Designing a minibinder against a DUF4351 protein

Our target is a DUF4351 domain-containing protein from Cyanophyceae.

Target sequence: MHTDLIFLVNGIKQTRVYQEAKEEGRQEARQEWQTNLLVRQLSKRFGKLSSNYIENINKLTIEQREDLGEALLDFVDISELEQWLKTHTDK

Starting binder sequence: SEAEKLIDYLMKNGHESLGYQAMADLRIRQGLPEEAMEVLKEGEKAQSKADILSLQISAYLAMKDRDKALEKLDEAYELGEKEAAEAVAAAN

Backbone model:
């Protein structure tokens, strides 16, 4: 009984950890894909971005990356990207 | 032009995807975004959906059609979610 319970509990934990790891990997791949899209769009408008801008984009949540995607449609100057990142990555 | 000669070279030498992308980008830069949309449609089977959507965003912005550009941006994000899920599944 005690040994069987330990194996059952460990099996459940392994299943949950496995599912959490798969979801984390999917979210990381989604974030990377979104960053590549954002950098591609910004680079078309403003030329090659410095690594500092790319690093700051990588710090954004998925929601913030989506918000940046919408905002960038209206950017005219690279300083608007700098200001946007400053107000959205202060944490 | 020199750009068109390079594009023609790419199309004839097994680099159709890059050739269509370069042609569409050239049309956008020339102020001909509607022609860029036609180029993207002609090359849609030679290019990934991600490459097409990225250039469609740029073309619609050049047309000053922000609503359509946003629609294509949303489609690109949805494609990224699908491809991220598929990439993780394939790795397992």
């Amino acid at each position: 009984m005690h040994t069987d319970l330990i194996f059952l509990v460990n099996g459940i934990k392994q299943t949950r950890v496995y599912q959490e790891a798969k979801e984390e990997g999917r979210q990381e791949a989604r974030q990377e894909w979104q960053t590549n899209l954002l950098v591609r769009q910004l680079s078309k408008r403003f030329g090659k971005l410095s690594s500092n801008y790319i690093e700051n984009i990588n710090k954004l949540t998925i929601e913030q990356r989506e918000d940046l995607g919408e905002a960038l449609l209206d950017f005219v100057d690279i300083s608007e990207l700098e200001q946007w990142l400053k107000t959205h990555t202060d944490k | 032009s020199e750009a068109e000669k390079l594009i023609d070279y790419l199309m004839k030498n097994g680099h159709e995807s890059l050739g269509y992308q370069a042609m569409a980008d050239l049309r956008i830069r020339q102020g001909l975004p509607e022609e860029a949309m036609e180029v993207l449609k002609e090359g849609e089977k030679a290019q990934s959906k991600a490459d097409i959507l990225s250039l469609q965003i740029s073309a619609y912005l050049a047309m000053k059609d922000r609503d359509k550009a946003l629609e294509k941006l949303d489609e690109a994000y949805e494609l990224g979610e699908k491809e991220a899920a598929e990439a993780v599944a394939a790795a397992n």

Every structure here is computed, and every change in binding reflects a model's judgment of the predicted interface rather than a measurement.

In the starting binder, Leu61 rests against target Leu73, and Ala76 against target Trp33 and Leu37. Does the mutant with L61E and A76I still hold on as well as before? No, it is predicted to hold on far less well, and it cannot be placed reliably on the target. A charge beside a leucine may be costly, or isoleucine may crowd a space that suits alanine, but we cannot separate the two.

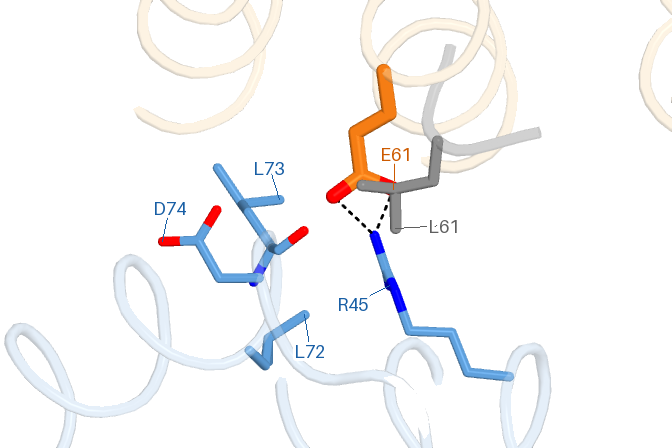
L61E near target Arg45, Leu73 and Asp74, with the old side chain gray, the new one orange and target residues blue. The close-ups each come from a single predicted structure, whose polar contacts are dashed; the text follows the consensus of the predictions, so the two can differ.

Binder Leu40 has no lasting contact with the target, while Leu70 lies against target Glu70 and Leu73. What happens to binding if we go with L40I and L70K? Predicted binding improves, and this mutant becomes the current lead. Ile40 stays out of contact, Lys70 keeps both neighbors, and binder Ser58 gains a hydrogen bond to target Gln41. Lysine plausibly packs with its hydrocarbon stem while bringing positive charge near the glutamate, although L40I may contribute.

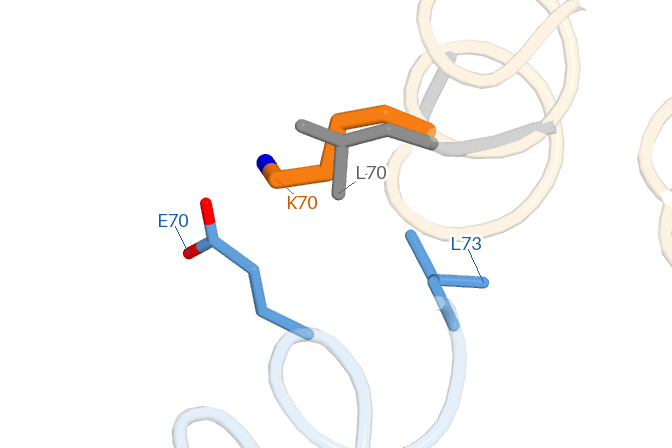
L70K beside target Glu70 and Leu73.

Binder Asp25 forms a salt bridge with target Lys44, and the binder's Leu73 touches the target's Gly69 and Leu73. How does a mutant with D25N and L73F fare against the current lead? It fares far worse in the prediction. Asn25 loses the bridge, while Phe73 reaches target Leu37, Leu38 and Leu72, and binder Ala76 parts from target Trp33. Either the lost charge or the ring's bulk could be responsible.

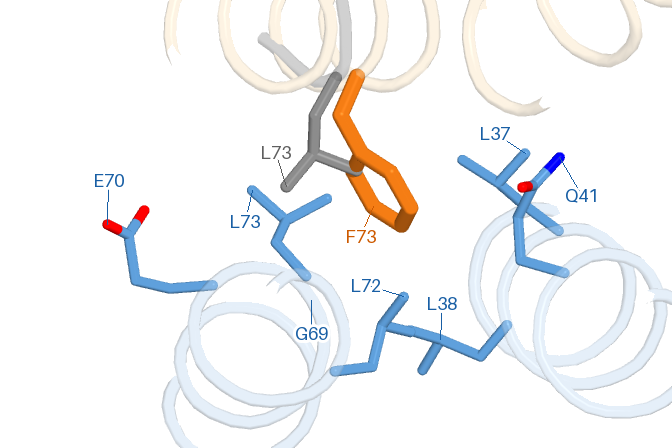
L73F among target Leu37, Leu38, Gly69 and Leu72.

Binder Ser54 touches target Arg40 and hydrogen bonds to Gln41. If S54Q were the only difference, would binding remain the same? No, it is predicted to increase, so we keep the substitution. Gln54 preserves those contacts and also reaches target Leu37, as binder Ala76 now does. The longer side chain seems to add packing without sacrificing hydrogen bonds.

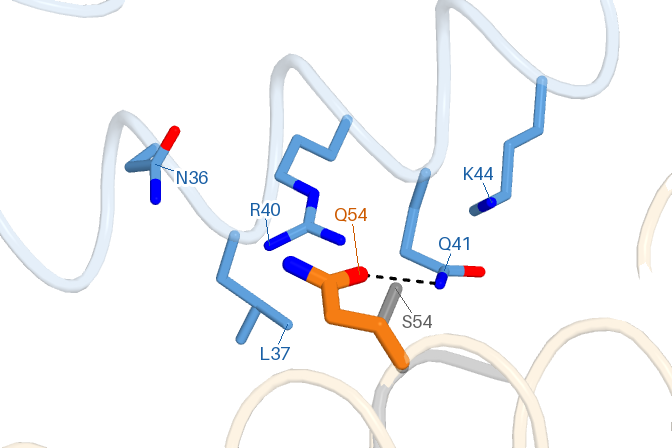
S54Q beside target Leu37, Arg40 and Gln41.

On the binder's last helix, Leu79 meets target Trp33, and Val88 meets target Gly25 and Arg26. With L79D and V88N, does the binder hold on as well as before? Yes, about as well in the model, and the current lead stays. Neither new residue keeps a stable contact, but the binder shifts and picks up target Leu8, Ile12 and Thr15, which may offset the losses.

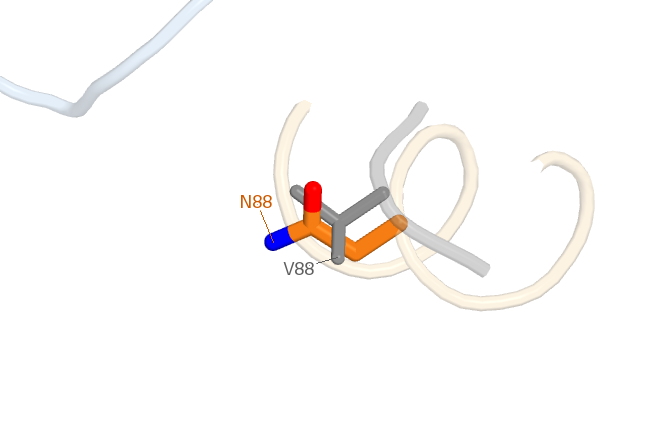
V88N, with the old binder overlaid on the new pose and no target residue close enough to draw.

Binder Ile57 leans on target Gln41. What does I57V do to binding? Predicted binding gets weaker. Valine still touches Gln41, but with one carbon fewer it probably fills the space less snugly. Binder Glu83 also loses its hydrogen bond to target Trp33.

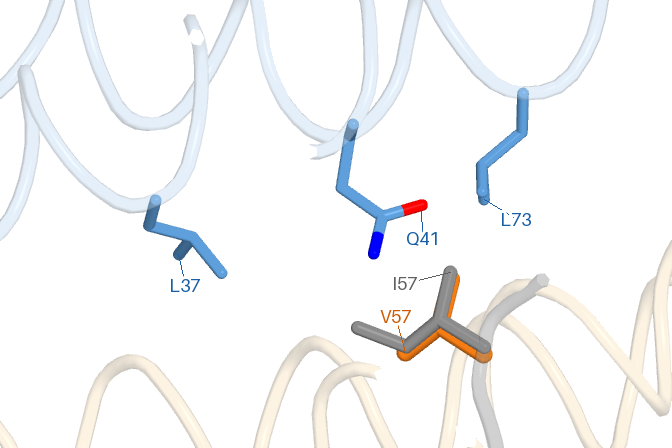
I57V near target Leu37, Gln41 and Leu73.

Return to binder Gln54, which spans target Leu37 and Arg40 and hydrogen bonds to Gln41. How does Q54T compare with the current lead? It is predicted to fare far worse. Threonine retains the Arg40 contact and the backbone hydrogen bond, but loses Leu37 and the other bond to Gln41. Binder Gln21 and Ser58 lose hydrogen bonds too, suggesting that a short, branched side chain unsettles this polar network.

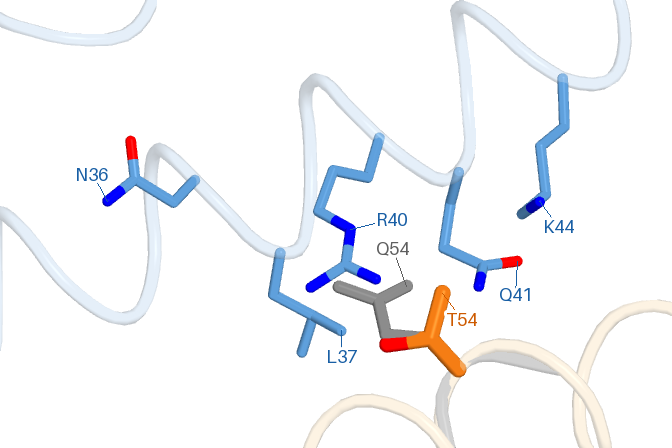
Q54T beside target Leu37, Arg40 and Gln41.

Binder Glu83 accepts a hydrogen bond from target Trp33. With E83D alone, would binding stay the same? No, it is expected to decrease. Aspartate only grazes the tryptophan. The charge is unchanged, so the likely problem is its shorter reach.

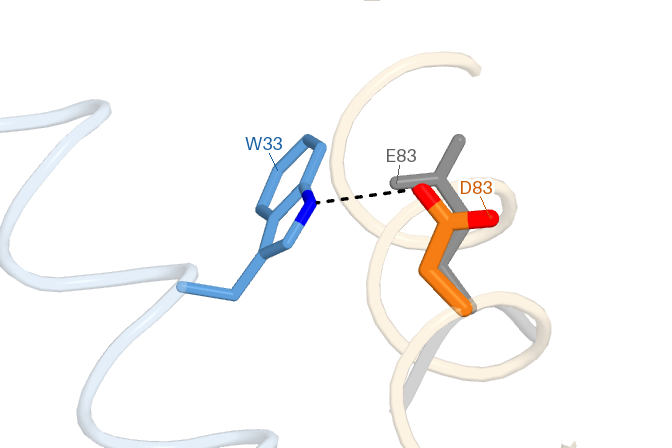
E83D beside target Trp33.

Binder Tyr77 nestles among target Gln34, Leu37 and Glu66 and hydrogen bonds to the backbone of Arg65. Does the Y77H mutant keep as good a hold? No, its modelled hold is weaker. Histidine retains only the contact with Glu66, so the smaller, more polar ring apparently leaves this site underfilled.

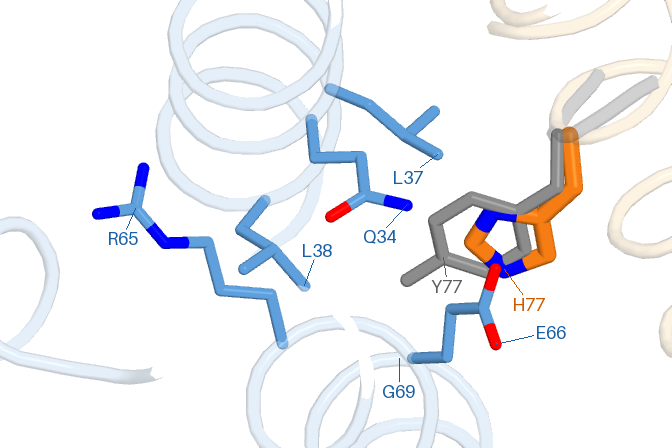
Y77H among target Gln34, Leu37, Arg65 and Glu66.

Binder Arg66 forms salt bridges with target Glu70 and Asp74, bonds to the Glu70 backbone and lies along Leu73 and Asp74. What happens if we make R66H? Computed binding gets much weaker. Histidine touches and hydrogen bonds to Asp74 alone. Being shorter and mostly neutral, it presumably cannot engage two acids as arginine does.

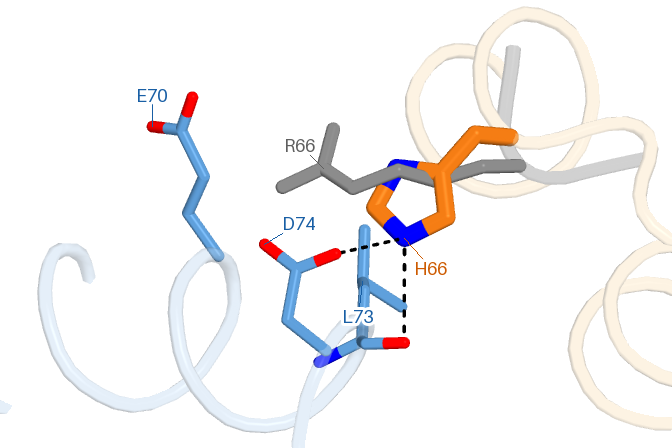
R66H near target Glu70, Leu73 and Asp74.

Consider binder Leu61 again, resting on target Leu73. How does L61K fare against the current lead? The prediction is worse. Lysine still touches Leu73 and adds a hydrogen bond to the backbone of target Phe75, but it sits close to target Arg45. Repulsion between the positive charges may outweigh the new bond.

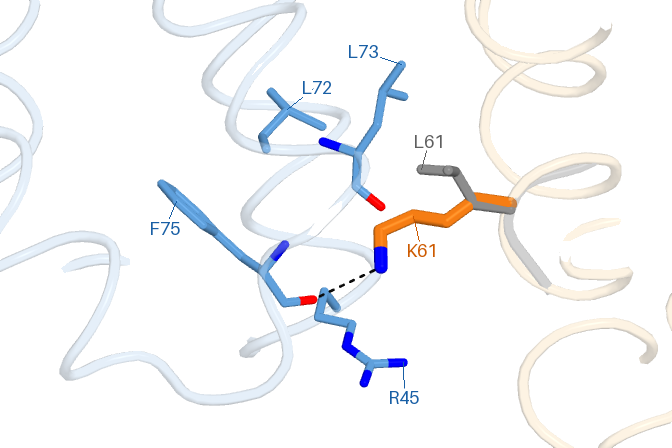
L61K near target Arg45, Leu73 and Phe75, with the old binder overlaid on the new pose.

Binder Lys70 lies against target Glu70 and Leu73. If K70Y were the only change, would binding remain the same? No, predicted binding falls. Tyrosine touches the same two residues, so the contacts do not explain the result, though losing a positive charge near Glu70 might.

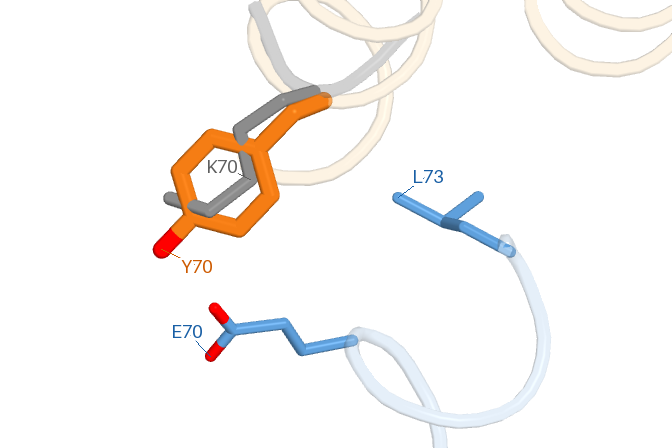
K70Y beside target Glu70 and Leu73, with the old binder overlaid on the new pose.

Now take that same lysine together with binder Asp51, which forms a salt bridge with target Arg40. Does the mutant with D51G and K70M hold on as well? No, it is expected to hold on less well. Met70 keeps the lysine's neighbors, while Gly51 loses contact. The missing bridge is a plausible cause, but glycine can also loosen a helix, and methionine removes a charge.

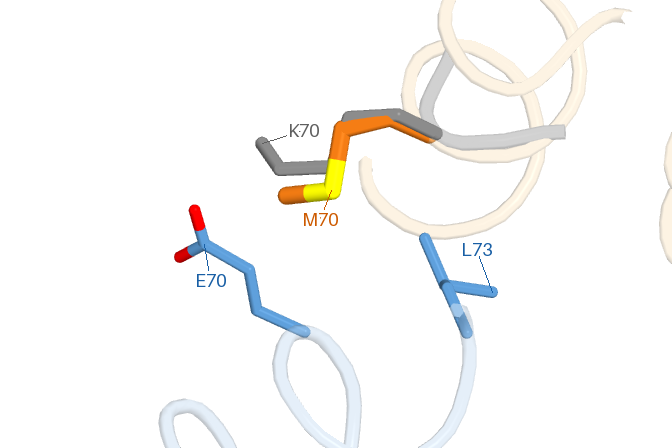
K70M beside target Glu70 and Leu73.

Recall that binder Tyr77 sets its ring against target Gln34, Leu37 and Glu66 and bonds to the Arg65 backbone. What happens to binding with Y77F? It improves in the model, and Phe77 joins the current lead. The hydrogen bond disappears, yet the ring keeps its neighbors and adds target Gly69. Taken with the histidine result, this suggests that the site values a large nonpolar ring above a polar group.

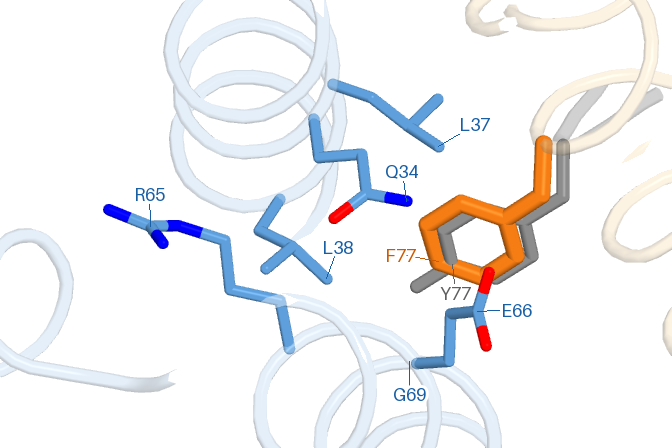
Y77F among target Gln34, Leu37, Glu66 and Gly69.

Neither Leu6 nor Ala89 of the binder touches the target consistently. How does a mutant with L6Y and A89D fare? It is predicted to fare better, and both substitutions carry forward. Tyr6 makes no lasting contact, whereas Asp89 forms salt bridges with target Lys22 and Arg26. Those bridges are the likelier explanation, although neither substitution is tested alone.

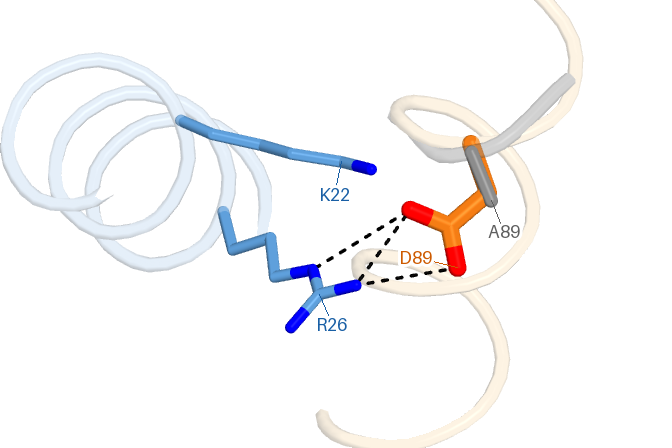
A89D beside target Lys22 and Arg26.

Binder Arg66 still pairs with target Glu70 and Asp74, and Lys70 touches target Glu70 and Leu73. If R66H and K70D were the only differences, would binding stay the same? No, it is predicted to drop sharply, leaving no trustworthy bound arrangement to inspect. Removing two positive charges and adding a negative one probably sets the binder against this acidic patch.

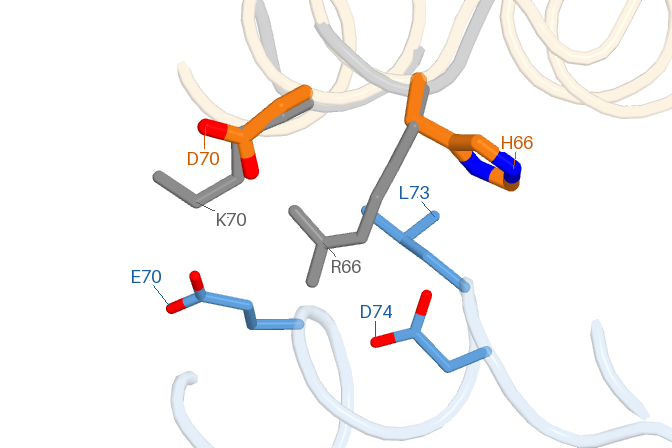
R66H and K70D near target Glu70, Leu73 and Asp74, with the mutant overlaid on the earlier design's pose.

Binder Gln54 engages target Leu37, Arg40 and Gln41, while Asp89 bridges target Lys22 and Arg26. With Q54W and D89E, is the hold as good as before? No, the computed hold is weaker. Trp54 reaches target Lys44 but gives up Leu37 and a hydrogen bond to Gln41, and Glu89 pairs only with Lys22. Either loss could account for the decline.

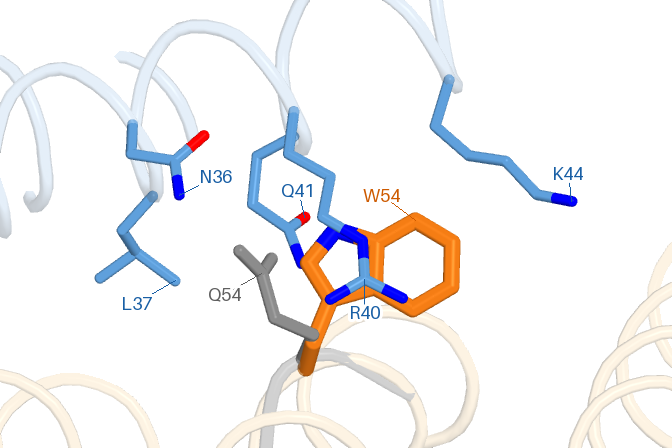
Q54W near target Leu37, Arg40, Gln41 and Lys44.

Binder Leu26 has no regular partner on the target, and Ala85 touches target Arg26. What happens if we go with L26Q and A85K? Predicted binding is roughly unchanged, and the current lead stays. Gln26 remains out of contact, and Lys85 still touches the arginine, perhaps because its flexible chain can point the charge away.

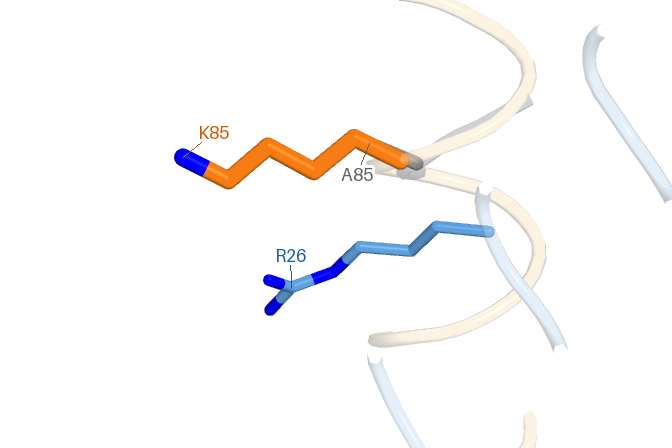
A85K beside target Arg26.

Binder Lys70 still lies against target Glu70 and Leu73. How does K70Y fare now that the current lead carries Tyr6, Phe77 and Asp89? Again it fares worse in the prediction. Tyrosine keeps the same neighbors, while binder Arg66 regains a bond to the target Glu70 backbone and Ser58 loses its bond to target Gln41. The repeat supports the idea that positive charge matters here.

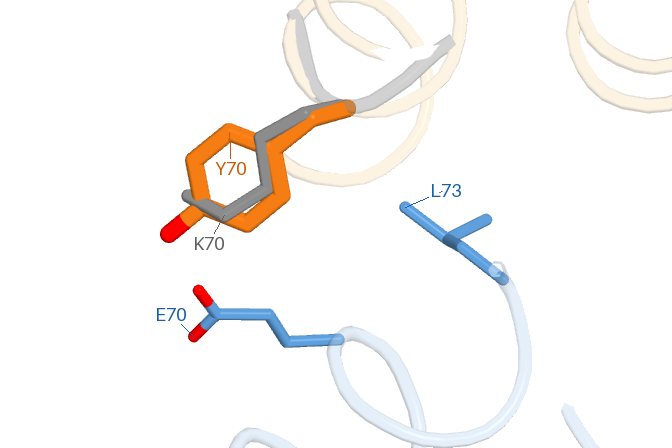
K70Y beside target Glu70 and Leu73.

The best design overall carries L6Y, L40I, S54Q, L70K, Y77F and A89D. It is predicted to bind far better than the starting design, and its interface is modelled with confidence.

Final binder sequence: SEAEKYIDYLMKNGHESLGYQAMADLRIRQGLPEEAMEVIKEGEKAQSKADILQLQISAYLAMKDRDKAKEKLDEAFELGEKEAAEAVDAAN

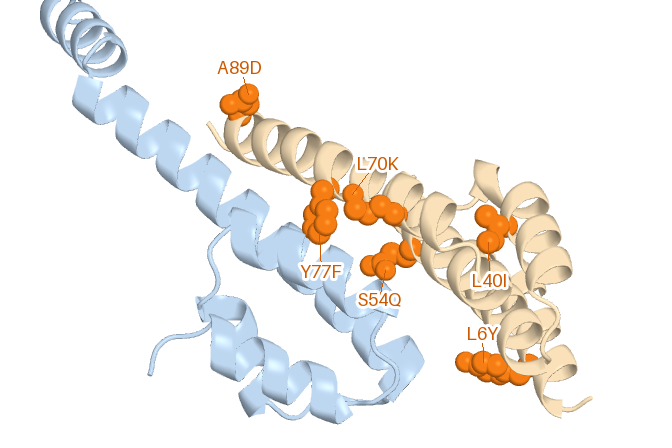
The final complex, with the target pale blue, the binder pale orange and side chains that differ from the start as orange spheres.

So what does this target want? The predictions favor an interface carried mainly by the binder's fourth and fifth helices, with charges matched patch by patch. Binder Arg66 and Lys70 face the acidic region around target Glu70 and Asp74. Aspartates at binder positions 25, 51 and 89 meet the target's basic residues, though each was changed only alongside another substitution.

Among these charges, the predictions favor close nonpolar packing from binder Phe77, Ile57 and Leu61, and more tentatively Leu73 and Ala76. They also favor polar side chains with enough reach, namely Gln54 for target Leu37 and Gln41, and Glu83 for target Trp33. Binder positions 79, 85 and 88 appear more forgiving. The predictions argue against shortening the side chains at 54, 57 or 83, putting histidine at 66 or 77, placing a charge at 61, or giving up the positive charge at 70.